# Editing a nanobody against 2-C-methyl-D-erythritol 2,4-cyclodiphosphate synthase

The target was 2-C-methyl-D-erythritol 2,4-cyclodiphosphate synthase from Thermotogaceae, an enzyme of isoprenoid precursor synthesis.

Target sequence, possibly one domain of the protein: MNLRVGIGTDRHALKKPGKMVLGGVVVSEEVGLKGHSDADVVCHALIDALLGAAALGDIGEYFDQSERWRNASSLVMLKRMRDLLVEKGWTIVNVDVTVTCGAVKLSPFRERMVETLANSLGIDKDSVNVKFKTANNLGFEASEGASAIAVCLISRSSSG

Starting nanobody (VHH) sequence: QVQLVESGGGSVQAGGSLRLSCAASGNTDDIFVLGWFRQAPGKEREGVAALYTDNGKTYYADSVKGRFTVSLDNAKNTVYLQMNSLKPEDTALYYCAAAFLPLKKNPLDPRFYAYWGQGTQVTVSA

Structure prediction before any mutation:
């Protein structure tokens, strides 16, 4: 059995007014995040982690400035990343994500995020975890943006 | 969810030409990059040419620049590889491949392609 760990990160500045999408779930209609796509830091961090685990580089190698990409859902991109890993023979074992954001209370959305991410990744919701931090009024995440750190474990058979 | 079927391979003398075709079916609207790859016996698979479906931009390996041309017929969902001035070194099994993510860097790197055809043989005799 070949096991690999990946870690990924992303952060985006706040946009007011705006809509915030995290883990494929709308968590605010009043404040959002700036970015080229829907600025979903959770999905971006997971994509980055999955690339790392598979030794395929980082998220910057894939995200082009094409018009089709600019309008694409980060959740769709996460599913496409999962499809690439499956084609290369990888199974996603589990993922764990920490989101730091002072601007929006996120805990009410945990279960929906877990379900949405699990569906996109094609794994049981018991293999997906999302954690939230408020930044304790410190640093960028307290008032200027949101960030995510994602860790994943992937596996494949040594013989094939 | 994309099937790719290559055709047009065969035997030709050095200096000759061949045109390979790759018919795509299924969720073809999700394709961002179509690539041609080749593998000679005992060698690793290498990128030959790539085409971005949104703007038509193309990339070529240095070894084939000026001799090979990749093109796309959107109406037929078919990508072509026109191979001119063929050399014995071009002898290989040629694969069509599709990427569902926009490849910003290294569009000729096979690691970033999720869907592959079965390949078509090209043999160039001296």

Residues are numbered sequentially along each chain, without an antibody numbering scheme. The site on the target combined helical residues, including E61, Y62, R68, W69, R80, M81, L84, E87 and K88, with loop residues such as L56, F63, D64 and S66. The binder reached this mixed charged and hydrophobic surface through its three variable loops, CDR1, CDR2 and CDR3.

All structures and binding effects described here were computed, and none was measured. Each design was made from, and compared with, the best one so far, called the template.

## 1. F100→I

The CDR3 edit F100→I gave a predicted gain. Like phenylalanine, isoleucine lay against target R80 and hydrogen-bonded to it through the backbone. The differences appeared elsewhere: binder F32 reached target R80, and binder Y115 met target E87. The smaller, branched side chain may have let the surrounding loops settle closer. I100 was carried forward.

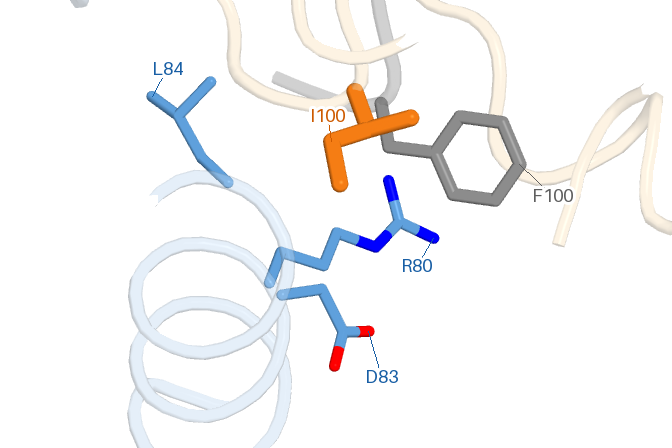
F100→I beside target R80, D83 and L84, with the old side chain in gray, the new one in orange and target residues in blue. Throughout, dashed lines are the polar contacts of just the one model drawn; a bond that most other predictions lack is treated as absent in the text.

## 2. F32→E and R111→W

Combining F32→E in CDR1 with R111→W in CDR3 produced a predicted loss. Binder F32 had rested against target R68, M77 and R80, whereas glutamate formed salt bridges with the arginines. At position 111, tryptophan lay against target L56 and K88 but gave up arginine's hydrogen bond to the backbone of target A55.

Exposed salt bridges often repay little of the cost of displacing water, but either edit could have caused the loss. Neither was kept.

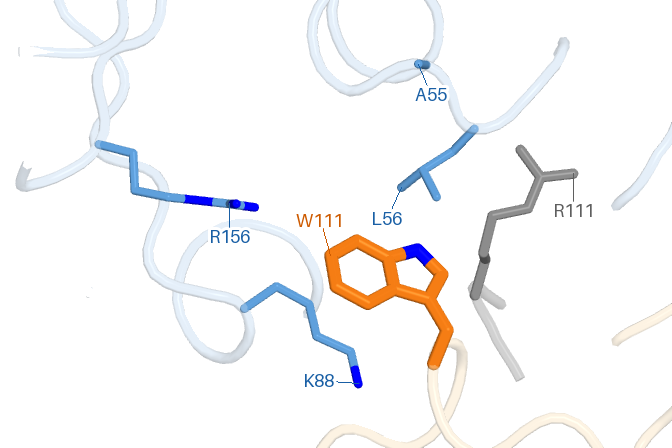
R111→W with target A55, L56, K88 and R156.

## 3. F112→Y

With F112→Y in CDR3, predicted binding was essentially unchanged. The ring stayed against target L56 and Y62, and the added hydroxyl hydrogen-bonded to target E61, while binder F32 lost contact with target M77. The new bond may simply have replaced similar ones to water. The template retained F112.

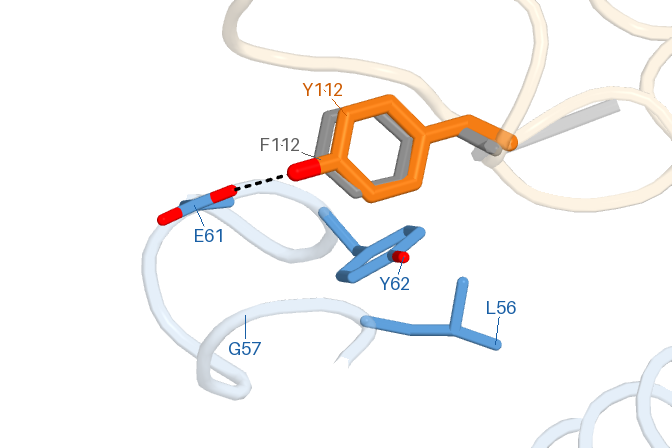
F112→Y with target L56, G57, E61 and Y62.

## 4. L101→F

The design carrying L101→F in CDR3 was predicted to bind better. Leucine had sat among target Y62, R80, M81 and L84, and phenylalanine kept those neighbors while also reaching target F63. The larger ring probably filled this mostly hydrophobic pocket more completely.

Next door, binder P102 gained a backbone-to-backbone hydrogen bond with target D64. In CDR1, the D29 backbone bonded to target R68, and F32 exchanged target M77 and R80 for W69. Binder K105 lost its backbone bond with target E61. This design became the template.

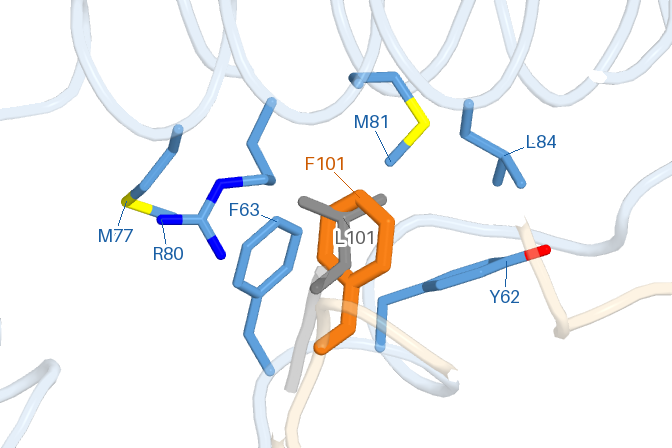
L101→F among target Y62, F63, M77, R80, M81 and L84.

## 5. P110→V and F112→Y

Together, the CDR3 edits P110→V and F112→Y brought a predicted gain. Valine preserved proline's backbone hydrogen bond to target K88. Tyrosine kept the ring against target E61 and Y62 and added a hydrogen bond to E61. Between them, binder R111 traded its hydrogen bonds with target A55 and K88 for a salt bridge with target E61.

Removing proline's constraint may have helped the loop rearrange. However, F112→Y had been tried alone only on an earlier template, so neither edit can take sole credit. Both joined I100 and F101 in the template.

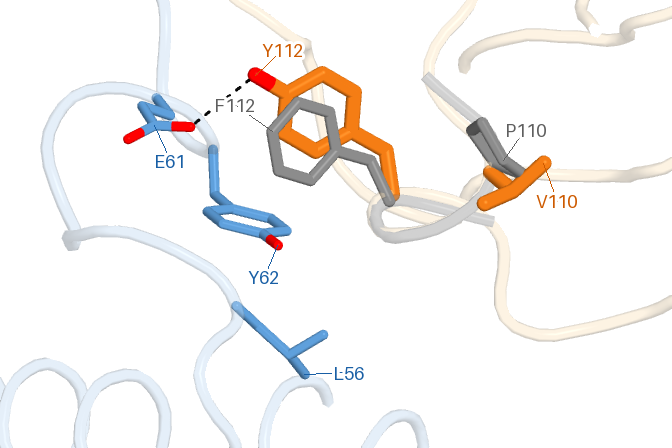
P110→V and F112→Y with target L56, E61 and Y62.

## 6. K105→P

K105→P in CDR3 caused a large predicted loss. Proline still touched target E61, as lysine had, and binder R111 recovered its bonds with target A55 and K88. Farther away, binder D29 lost its backbone bond to target R68, and binder D54 lost both its hydrogen bond to target S66 and its salt bridge with R68.

Proline restricts the backbone and may have shifted how the whole nanobody sat. The edit also removed a positive charge beside a glutamate. K105 stayed.

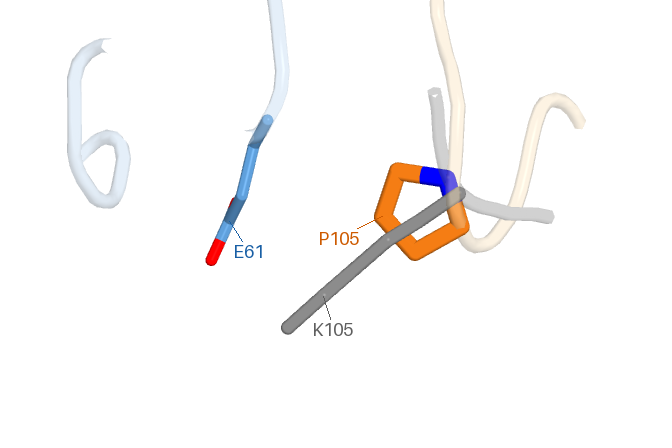
K105→P beside target E61.

## 7. Y112→R

The Y112→R design was predicted to bind far worse. Arginine replaced tyrosine's hydrogen bond to target E61 with a salt bridge and remained against target Y62. Binder K104 and K105 gained backbone bonds to that stretch of the target, but binder P102 lost its bond with target D64, and both P102 and binder D54 lost interactions with target S66.

A complementary charge apparently could not substitute for the ring's shape, and the template kept tyrosine.

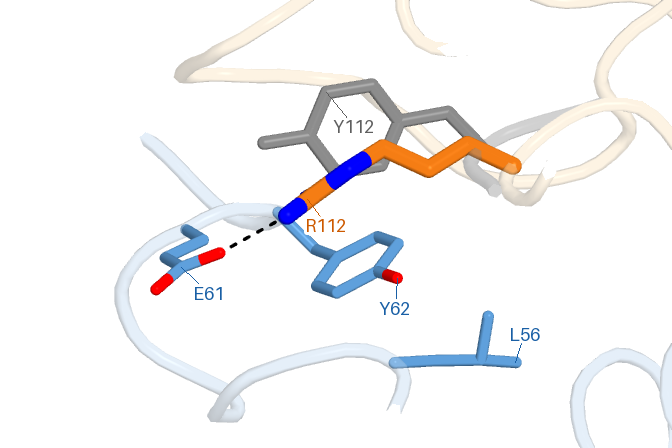
Y112→R with target L56, E61 and Y62.

## 8. D29→S

D29→S in CDR1 made no appreciable difference to predicted binding. Both residues hydrogen-bonded to target R68 through their backbone, which probably explains why the side chain's charge was dispensable. The edit was not adopted.

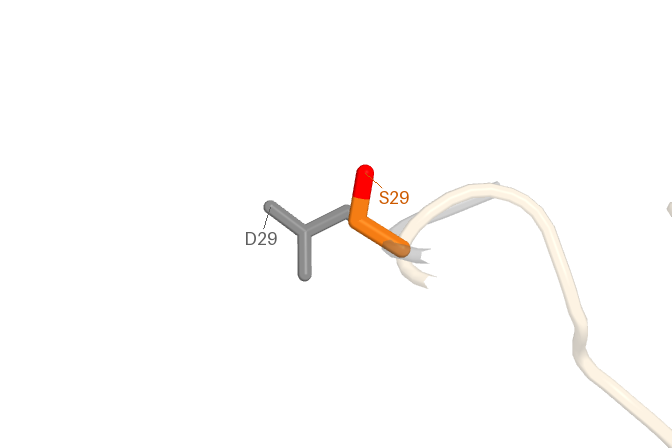
D29→S, with no target residue near enough to be drawn.

## 9. Y112→W

A large predicted loss followed Y112→W. Tryptophan remained against target Y62 but lost tyrosine's contact and hydrogen bond with target E61. The bonds from binder D54 to target S66 and from binder P102 to target D64 also disappeared.

The missing hydroxyl seems an incomplete explanation, because phenylalanine had matched tyrosine in design 3. More likely, the bulkier indole fitted poorly and disturbed the pose. Y112 was retained.

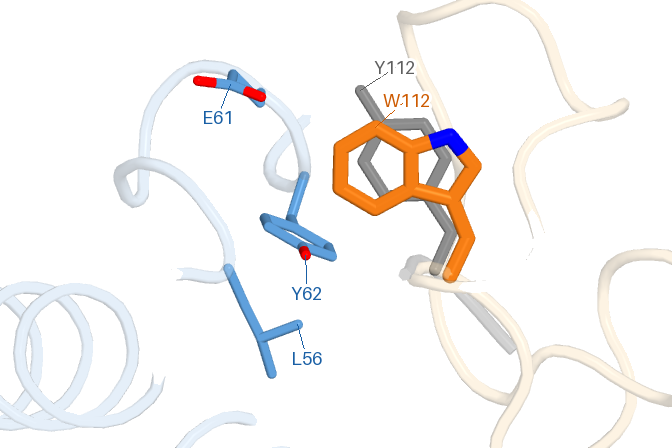
Y112→W with target L56, E61 and Y62.

## 10. L103→M and Y112→S

With L103→M and Y112→S in CDR3, the nanobody was predicted to bind far worse. Leucine and tyrosine had both leaned on target Y62. Methionine only grazed target E61 and Y62, while serine made marginal contact with target Y62 and L84 and no bond to E61. Binder I100 and F101 also lost packing against target R80 and L84, respectively.

Poorer coverage of target Y62 was a plausible cause, though the edits' shares could not be separated. Both were dropped.

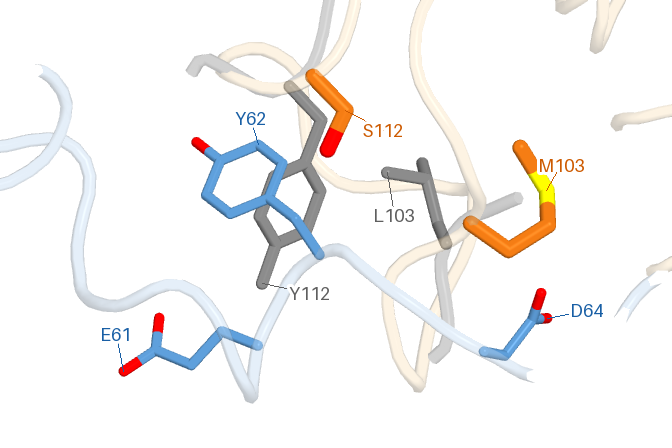
L103→M and Y112→S with target E61, Y62 and D64.

## 11. D54→L

In CDR2, D54→L led to a large predicted loss. Aspartate had hydrogen-bonded to target S66 and formed a salt bridge with target R68. Leucine could do neither and merely brushed S66. Binder P102 also lost its hydrogen bond with target D64 and its contact with S66. This polar edge of the site appeared to need a polar partner, and D54 stayed.

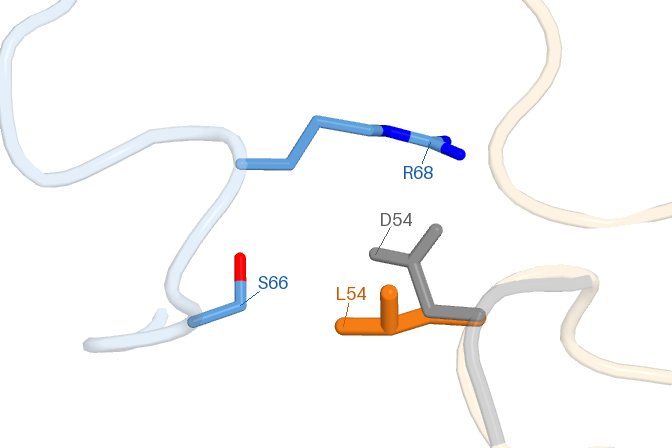
D54→L beside target S66 and R68.

## 12. D30→S

Predicted binding held steady with D30→S in CDR1. Serine kept the backbone hydrogen bond to target R80 but gave up aspartate's packing and salt bridge with it. That charge pair therefore seemed to contribute little overall, perhaps because water solvated the separated charges about as well. The template was unchanged.

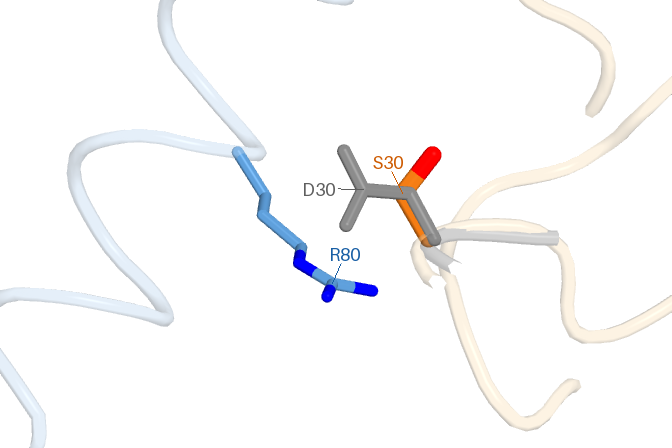
D30→S beside target R80.

## 13. R111→F

The R111→F design was predicted to bind far worse. In the template, arginine lay along target L56 and paired its charged tip with target E61. Phenylalanine could offer a hydrophobic surface but no such charge. The edited nanobody could not be placed reliably on the target, so there were no trustworthy new contacts to explain the result. R111 was kept.

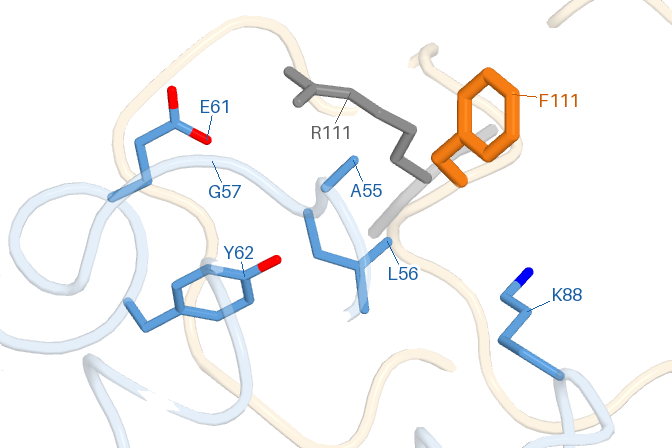
R111→F with target A55, L56, G57, E61, Y62 and K88.

## 14. F101→A

F101→A resulted in a predicted loss. Alanine still touched target Y62 and F63 but fell short of target R80, M81 and L84. Binder P102 and D54 also lost their hydrogen bonds to target D64 and S66, respectively. With phenylalanine favored over both leucine and alanine, filling this pocket seemed to matter. F101 remained.

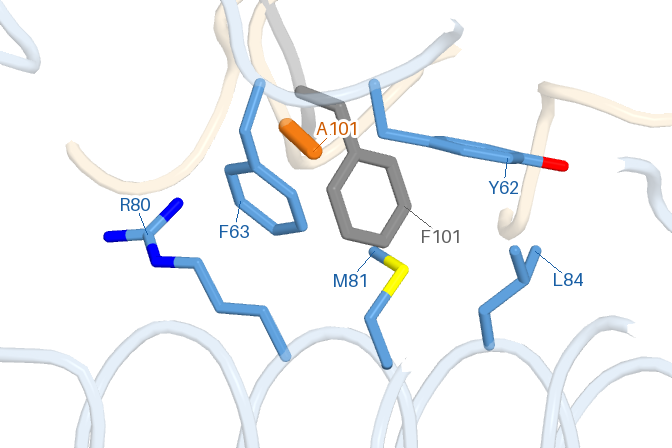
F101→A among target Y62, F63, R80, M81 and L84.

## 15. D30→I and Y115→T

Pairing D30→I in CDR1 with Y115→T in CDR3 gave a large predicted loss. Isoleucine scarcely reached target R80, losing the salt bridge and even the backbone bond that serine had preserved. Threonine made no lasting contact where tyrosine had rested against target E87. The hydrogen bonds to target D64 and S66 were lost as well.

Design 12 argued against blaming the missing charge alone, but isoleucine's branched bulk, the loss of the tyrosine ring, or both could have been responsible. Neither edit was kept.

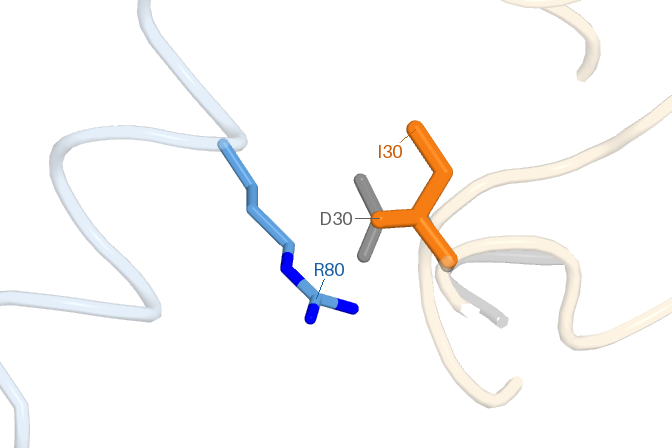
D30→I beside target R80.

## 16. D54→E

D54→E left predicted binding about the same. The longer glutamate kept the hydrogen bond to target S66 and lost the salt bridge with target R68, instead touching target E67 and bonding to its backbone. Set beside the leucine result, this suggested that hydrogen bonding here mattered more than one particular charge pair. The template kept aspartate.

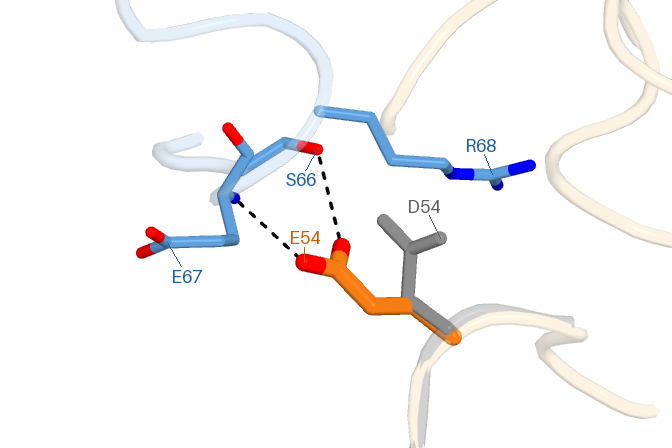
D54→E with target S66, E67 and R68.

## 17. R111→K

The R111→K design was predicted to bind about as well as the template. Lysine reproduced both the contact with target L56 and the salt bridge with target E61. A long, flexible chain ending in a positive charge appeared sufficient. The edit was not carried forward.

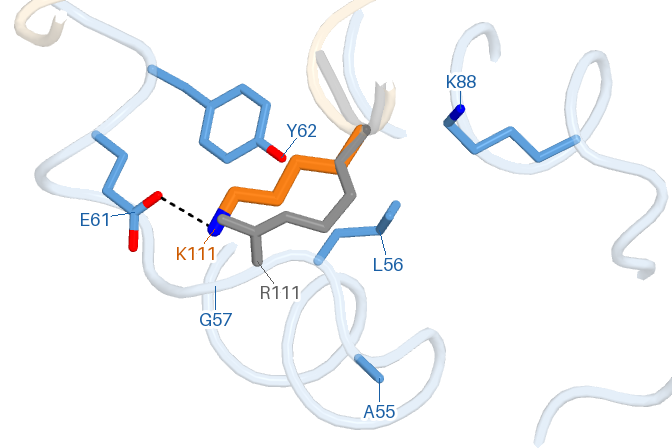
R111→K with target A55, L56, G57, E61, Y62 and K88.

## The final design

Design 5 was the best overall, carrying F100→I, L101→F, P110→V and F112→Y, all in CDR3. It was predicted to bind far better than the starting nanobody, and its interface was modelled with confidence.

Final sequence: QVQLVESGGGSVQAGGSLRLSCAASGNTDDIFVLGWFRQAPGKEREGVAALYTDNGKTYYADSVKGRFTVSLDNAKNTVYLQMNSLKPEDTALYYCAAAIFPLKKNPLDVRYYAYWGQGTQVTVSA

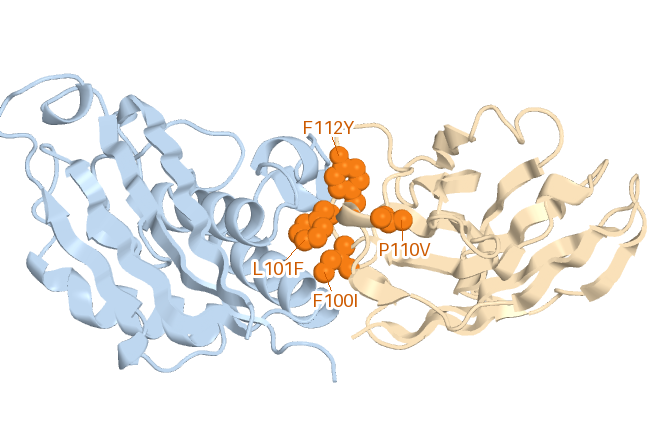
The whole final complex, with the target in pale blue, the binder in pale orange and side chains that differ from the start as orange spheres.

## What this target wants from a binder

The predictions favored a CDR3 that covered the hydrophobic surface around target Y62. At binder position 101, phenylalanine did best, reaching target F63 as well as M81 and L84. Position 112 suited a six-membered aromatic ring, with tyrosine favored when it came with valine at 110. Isoleucine was preferred to phenylalanine at 100.

Around that core, the predictions favored arginine or lysine at binder position 111, spanning target L56 and E61, and aspartate or glutamate at binder position 54, hydrogen-bonding to target S66. Binder positions 29 and 30 each tolerated serine, with their backbone bonds intact.

The edits to avoid, by these predictions, were alanine at binder position 101, proline at 105, leucine at 54, phenylalanine at 111, and arginine or tryptophan at 112. Binder F32, L103 and Y115 were replaced only in pairs of edits that fared worse, so the case for keeping them was less certain. Many predicted losses also broke hydrogen bonds to target D64 or S66, even from a distance, suggesting that preserving the fit across the whole site mattered more than adding a salt bridge.